Side-chain replacements in a minibinder against an archaeal NYN domain protein

The target is an NYN domain-containing protein from a Candidatus Woesearchaeota archaeon.

Target sequence: MDENLDYVIALLMDGPNMFRADFKEIYEKAKGYGRVELREVYLDKHSSPALIESALNNGFRPVIEAPEDVDTALTARIMEVACSPRYPQINLIAIASRDSDYVPVVNRVKEYGKKTMMIGLTTNGNSTSLRNTVDFFEAVDERYSEY

Starting binder sequence: NDDDEEDPGLTPEQRADRLRLIKLTAMALVKQVFKQFPDDSADEKAAHLRRLFVDALGGESAQTRRVLRISLAIVRQSASADDFIARLRAHYGQ

Computed backbone of the complex, before any changes:
Amino acid sequence: MDENLDYVIALLMDGPNMFRADFKEIYEKAKGYGRVELREVYLDKHSSPALIESALNNGFRPVIEAPEDVDTALTARIMEVACSPRYPQINLIAIASRDSDYVPVVNRVKEYGKKTMMIGLTTNGNSTSLRNTVDFFEAVDERYSEY
Amino acid sequence: NDDDEEDPGLTPEQRADRLRLIKLTAMALVKQVFKQFPDDSADEKAAHLRRLFVDALGGESAQTRRVLRISLAIVRQSASADDFIARLRAHYGQ
């Protein structure tokens, strides 16, 4: 209820880090904070056909044009969304990942006055430092799947 | 062969990895087209595939644009998603 705000949200997912999560549940956690305008998942060379199909079925745009590992490409996208004049309406950046590698870029996003969210897993592996750095934290259950 | 238009910032291995993912994405989208629009004509199915493909991958690389062109031609000739997948694999020698 109090978490159902009117944010305009970029939902950016680290596919390899979060492949055990259900795409629909990740989306629903972000949707609780407003309108999800960008819904993207970063994929690496190990992404399975089932993972790609699930992403597409749940409205995630698969990002596969990046030459770097997912962390680097996603970090660049976070900064682009935060500071580009193309996205003035985006005021909440939701990062679906458990990895502390995003702490520096989250701190930079705050300098542009935008809110940040981490969506992790209810089980383990969530970076404490990332969780303590973002404005909002949500978690989803692991699913039975072999992507 | 559009190798001259490949992203010069990628190694041959990285280009192959990206091509694999683009092809898998095309296959997944064609499955959606046949499931959601089973009675549409070949041309209508191709129009759906173009819209879905552009929404998912854009046209940002020569590789992506090439797979789209090939996929549009193949989907018009395909009786099913499985037929599309077999034809696409054959096109790439797989």

All structures and outcomes described here are model predictions, not experimental measurements.

The first candidate makes the replacements N1S and V30A at binder positions with no lasting target contact. Against the starting sequence, the pair is predicted to leave binding essentially unchanged. Neither new residue engages the target, and the starting design remains the parent sequence.

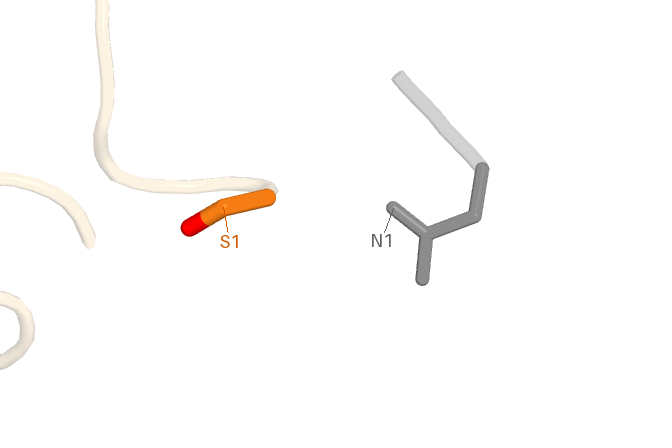
N1S, with the old binder overlaid on the new pose, the old side chain gray and the new one orange; target residues, blue in these views, are too distant to appear. In every panel, a dashed line is a polar contact in that particular model; a bond that most other predictions lack is treated as absent in the text.

The next candidate combines K23L, L24Y and K35R in helix 1. L24 rests against target P49 and I52, while neither lysine holds a target contact. Predicted affinity for this variant goes up. Y24 keeps the same partners, R35 hydrogen-bonds to target N57, and L23 stays out of the interface. Binder R20 loses a hydrogen bond to the backbone of target S47, and binder K31 its packing against target E53. A broader ring and an added hydrogen bond plausibly outweigh these losses, although their contributions cannot be separated. This candidate becomes the parent sequence.

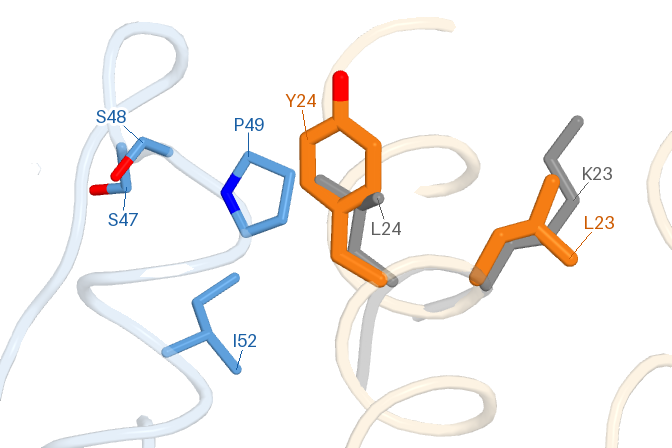
L24Y and K23L, with target S47, S48, P49 and I52.

Y24I exchanges the tyrosine lying on target P49 and I52, and A26V alters a position without a target partner. Together they are predicted to reduce affinity sharply. I24 touches the same residues, but binder I22 loses target I64, while binder L10 meets target A66. Isoleucine may cover the patch less well than a flat ring, or the added β-branched residues may disturb the helix. Neither replacement is kept.

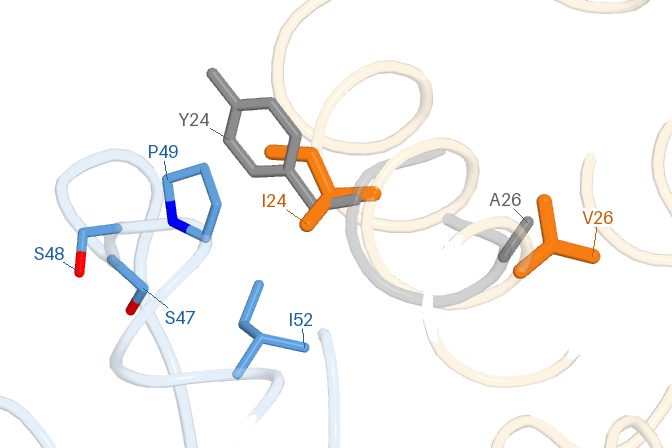
Y24I and A26V, with target S47, S48, P49 and I52.

G59L and Q94M change binder loop residues that do not engage the target. Relative to the parent sequence, they are predicted to give a comparable binder. Both positions remain outside the interface, and although binder A56 settles against target P62, the parent sequence stands.

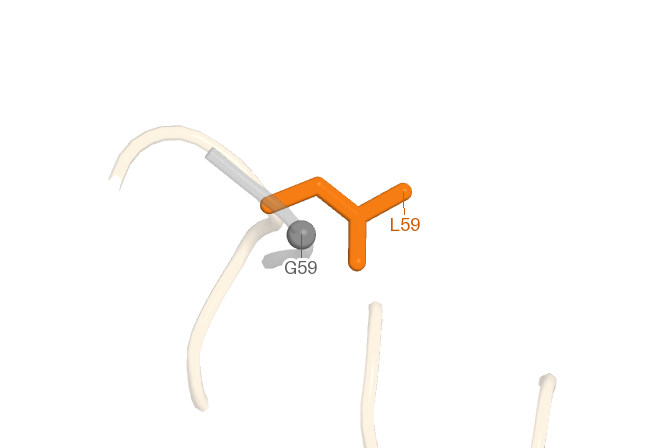
G59L, with no target residue near enough to show.

Q14K and D17G come next. Q14 lies against target E68 and hydrogen-bonds to it, and D17 leans on target K45. Computed affinity for the variant falls. K14 still touches E68 but forms no hydrogen bond, and G17 only grazes K45. The weakened contacts and glycine's low helix propensity could each contribute, and the candidate is dropped.

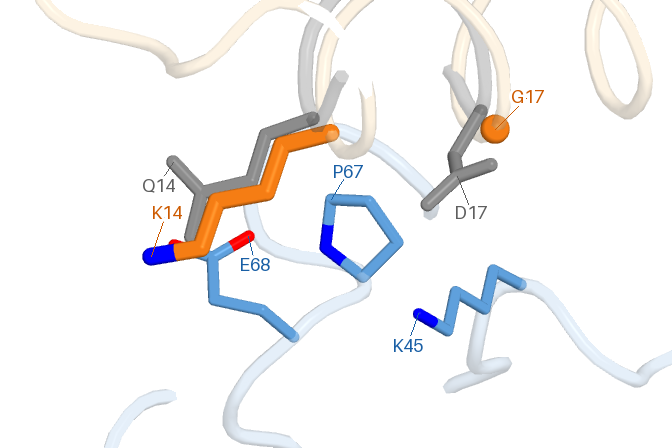
Q14K and D17G, with target K45, P67 and E68.

R18N replaces an arginine resting on target I64, and Q32E a glutamine hydrogen-bonded to target N57. The substitutions greatly reduce modelled affinity. N18 still reaches I64, but E32 loses the hydrogen bond. Binder I22 and L57 both leave target I64, while binder L10 picks up target P67. Glutamate cannot donate a hydrogen bond as glutamine does, and asparagine offers less aliphatic surface than arginine, so either could loosen the fit. The parent sequence is retained.

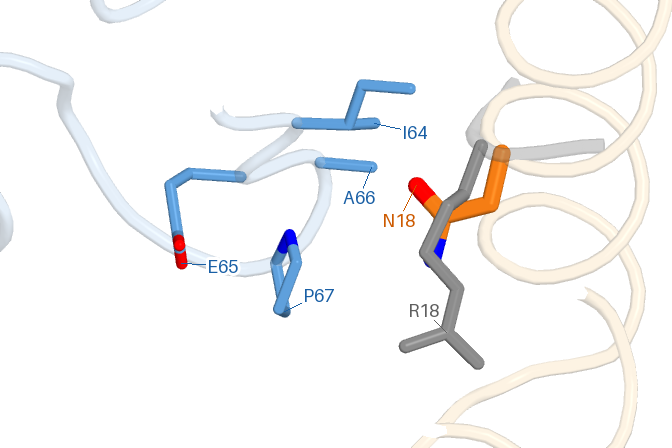
R18N, with target I64, E65, A66 and P67.

Y24P, L29Y and R35S alter binder residues that contact target P49 and I52, L56, and N57, respectively. Against the parent sequence, they are predicted to leave a far poorer binder. No reliable bound arrangement emerges, so new contacts cannot be assigned. Proline within helix 1 is a likely cause because it interrupts backbone hydrogen bonding, but the other changes may share responsibility. None is carried forward.

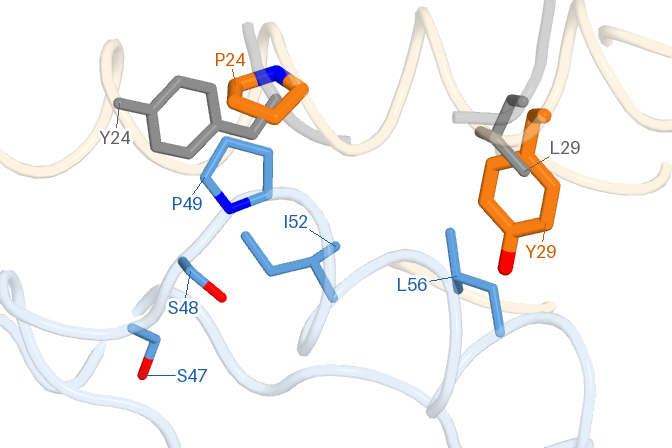
Y24P and L29Y, with target S47, S48, P49, I52 and L56.

Another candidate carries E13F, I22T and L57R. E13 brushes target K45, while binder I22 and L57 both sit against target I64. Predicted affinity goes down. F13 has no lasting partner, and T22 scarcely reaches I64. R57 keeps the I64 contact and forms a salt bridge with target E65, but binder E60 now lies near that same negative charge. Binder Q14 also meets target P67. A more polar setting for I64 probably costs more than the salt bridge returns, and the candidate is set aside.

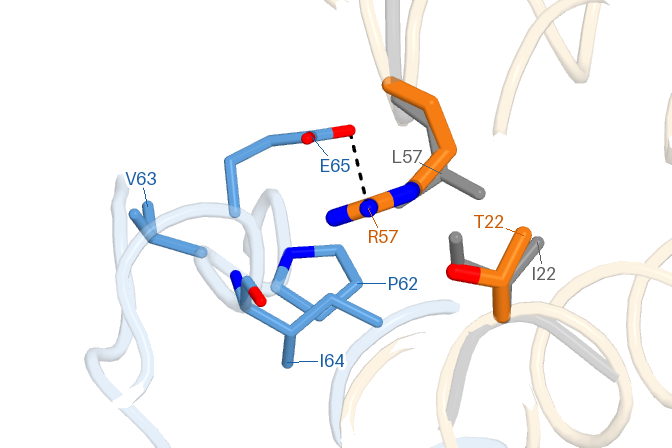
L57R and I22T, with target P62, V63, I64 and E65.

T25I is paired with Q94M. T25 only skims target I52, L56 and P62, and Q94 has no target partner. The substitutions enhance predicted affinity. I25 rests on target P62, as binder A56 now does too, while M94 stays clear of the interface. Since Q94M made little difference alongside G59L, T25I is the likelier source of the gain, presumably because a larger nonpolar side chain better fills this hydrophobic site. Both replacements enter the parent sequence.

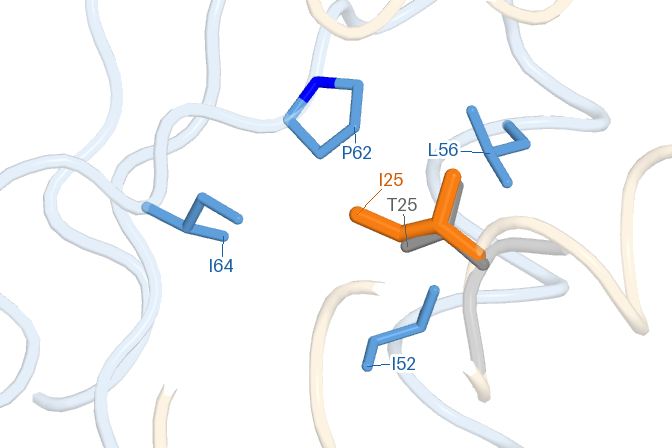
T25I, with target I52, L56, P62 and I64.

E6V, V30A and R89A fall in a binder loop, helix 1 and helix 4, all without persistent target contacts. They are predicted to leave the binder about as effective as the parent sequence. The new side chains also miss the target and are not adopted.

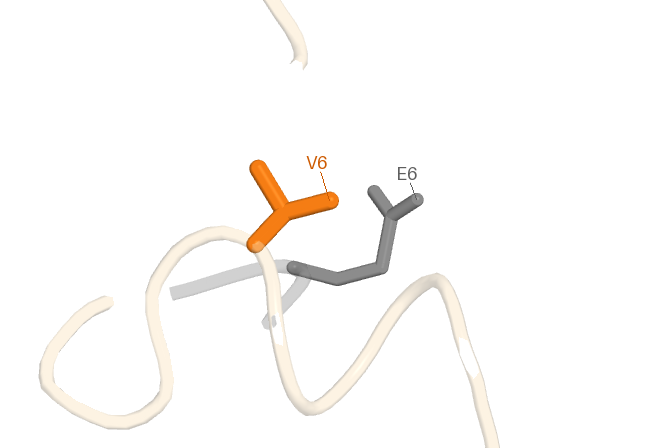
E6V, with no target residue within drawing range.

N1S and E5A alter the binder's N-terminal loop, where neither residue holds on to the target. Expected affinity stays about the same. S1 and A5 gain no partners, and although binder I25 now also touches target L56, the parent sequence is unchanged.

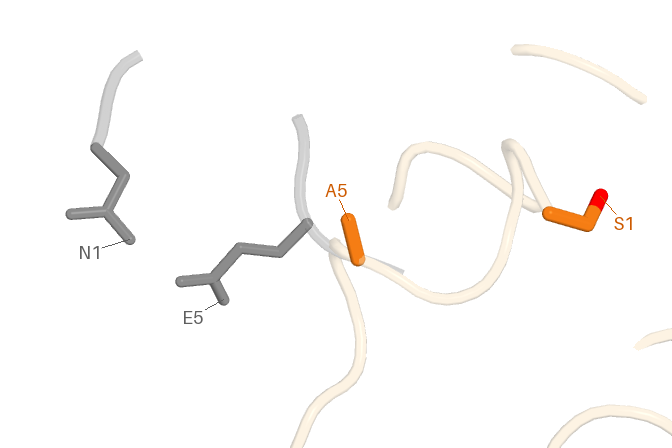
N1S and E5A, with the old binder overlaid on the new pose and no target residue close enough to show.

K31E changes a lysine that lies along target E53 and forms a salt bridge with it, and A56F enlarges an alanine touching target P62. The pair strongly reduces predicted affinity. E31 places a negative charge beside E53, while F56 spreads across target L56, G59, F60 and P62. Charge repulsion is the readiest explanation, although the ring may also crowd the interface. Both are discarded.

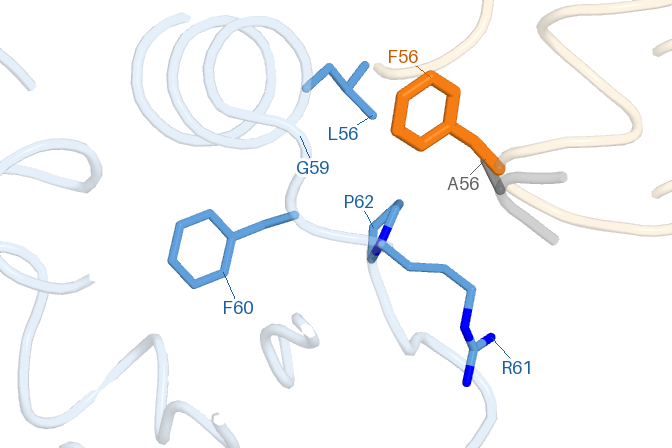
A56F, with target L56, G59, F60, R61 and P62.

Q14R, I25V and A56P are tested together. Q14 contacts target E68, and binder I25 and A56 both contact target P62. Against the parent sequence, the result is predicted to be a much weaker binder. R14 forms salt bridges with target E68 and D69, V25 touches target I52 instead of P62, and P56 stays on P62. Binder L21 also reaches target P67. The smaller valine and a proline in helix 2 may undermine the hydrophobic fit more than the new charge pairs help. The parent sequence stands.

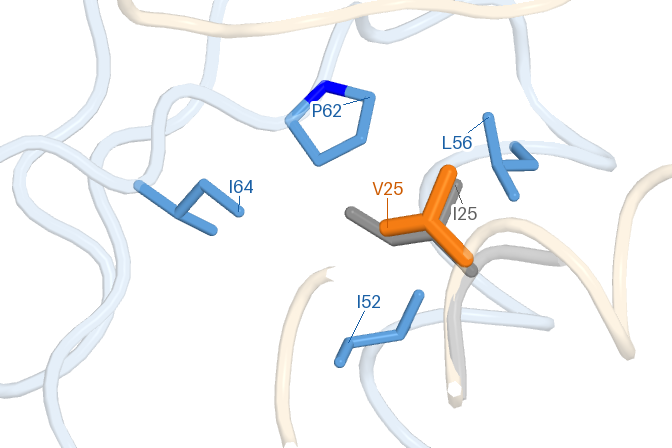
I25V, with target I52, L56, P62 and I64.

D3E and R89A affect binder residues outside the interface. Computed affinity for this variant holds roughly level. Neither new residue finds a target partner, and neither is kept.

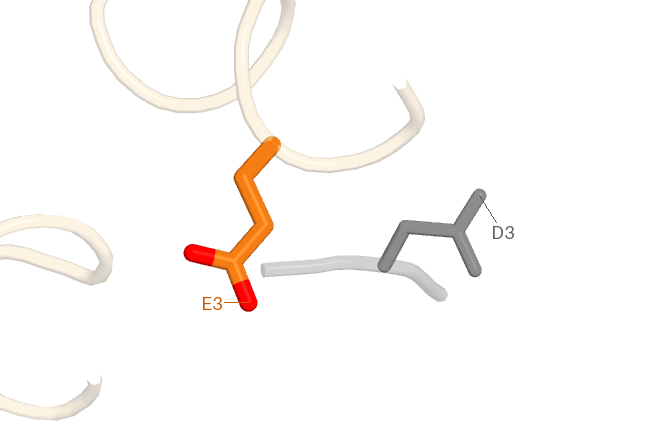
D3E, with the old binder overlaid on the new pose and no target residue near enough to draw.

N1S and A79G change binder loop positions that lack stable target contacts. The substitutions are about neutral with respect to predicted affinity. Both positions stay disengaged, and the parent sequence is retained.

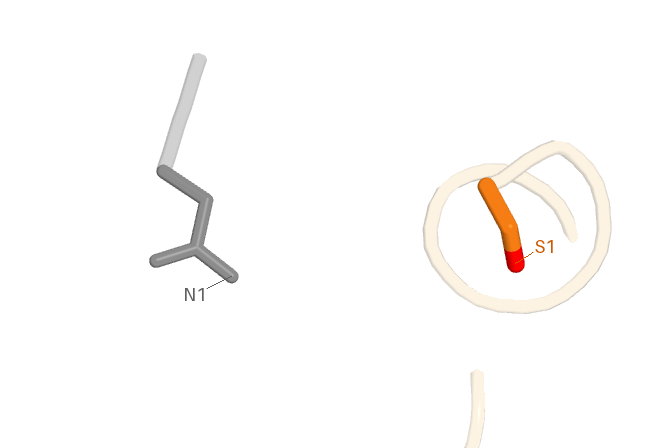
N1S, with the old binder overlaid on the new pose and no target residue in range.

R18Y, L29F and R35Y place aromatic rings at binder positions that contact target I64, L56 and N57, respectively. They are predicted to leave a far poorer binder than the parent sequence. Y18 touches target I64, E65 and A66 and hydrogen-bonds to the A66 backbone, F29 stays on L56, and Y35 loses N57. Binder I25 gains target L56, and the backbone of binder A56 hydrogen-bonds to target R61. The contacts do not readily explain so large a decline, though the lost N57 bond and the bulky rings may contribute. The candidate is not kept.

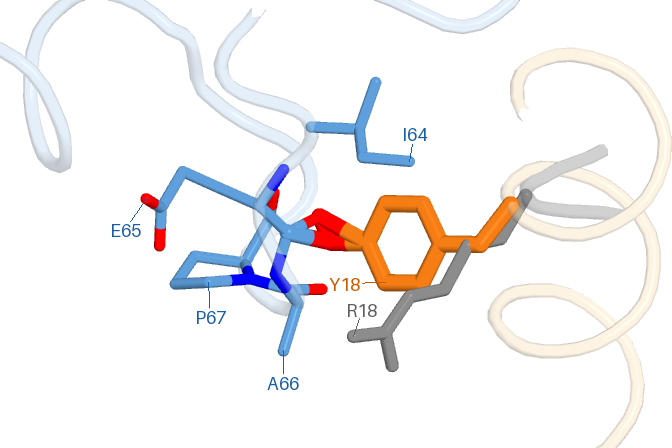
R18Y, with target I64, E65, A66 and P67.

The best design overall carries K23L, L24Y, T25I, K35R and Q94M. It is predicted to bind far better than the starting design, with a confidently modelled interface.

Final binder sequence: NDDDEEDPGLTPEQRADRLRLILYIAMALVKQVFRQFPDDSADEKAAHLRRLFVDALGGESAQTRRVLRISLAIVRQSASADDFIARLRAHYGM

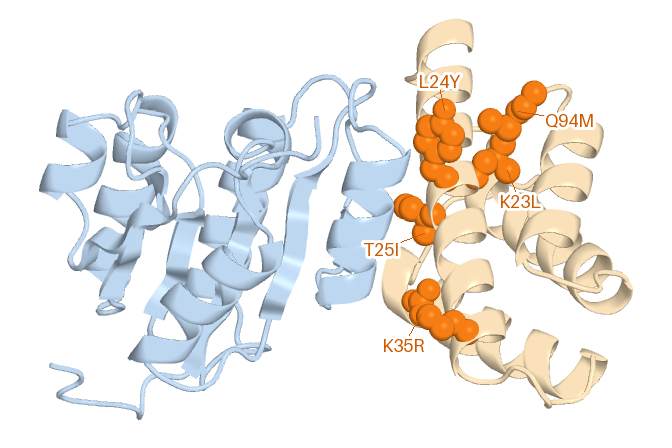
The final complex, with the target pale blue, the binder pale orange and side chains that differ from the start as orange spheres.

The predictions favor an intact helix 1, supported by helix 2, presenting well-fitted nonpolar surface to the target. Binder Y24 supplies a ring for target P49 and I52, binder I25 and the small A56 meet target P62, and binder L29 meets target L56. Target I64 is covered by binder L21, I22 and L57 and the long side chain of R18. Among the polar contacts, the predictions favor a positive charge at binder position 31 opposite target E53, hydrogen-bond donors Q32 and R35 for target N57, and retaining Q14 and D17 beside target E68 and K45.

Because replacements were made in groups, these preferences are inferences. Candidates are predicted to bind less well when they put proline or glycine into the contacting helices, bring like charge to target E53, shrink or polarize the hydrophobic contacts, or add rings at binder positions 18, 29, 35 or 56. Extra salt bridges do not rescue such candidates, and changes confined to positions away from the interface make little predicted difference.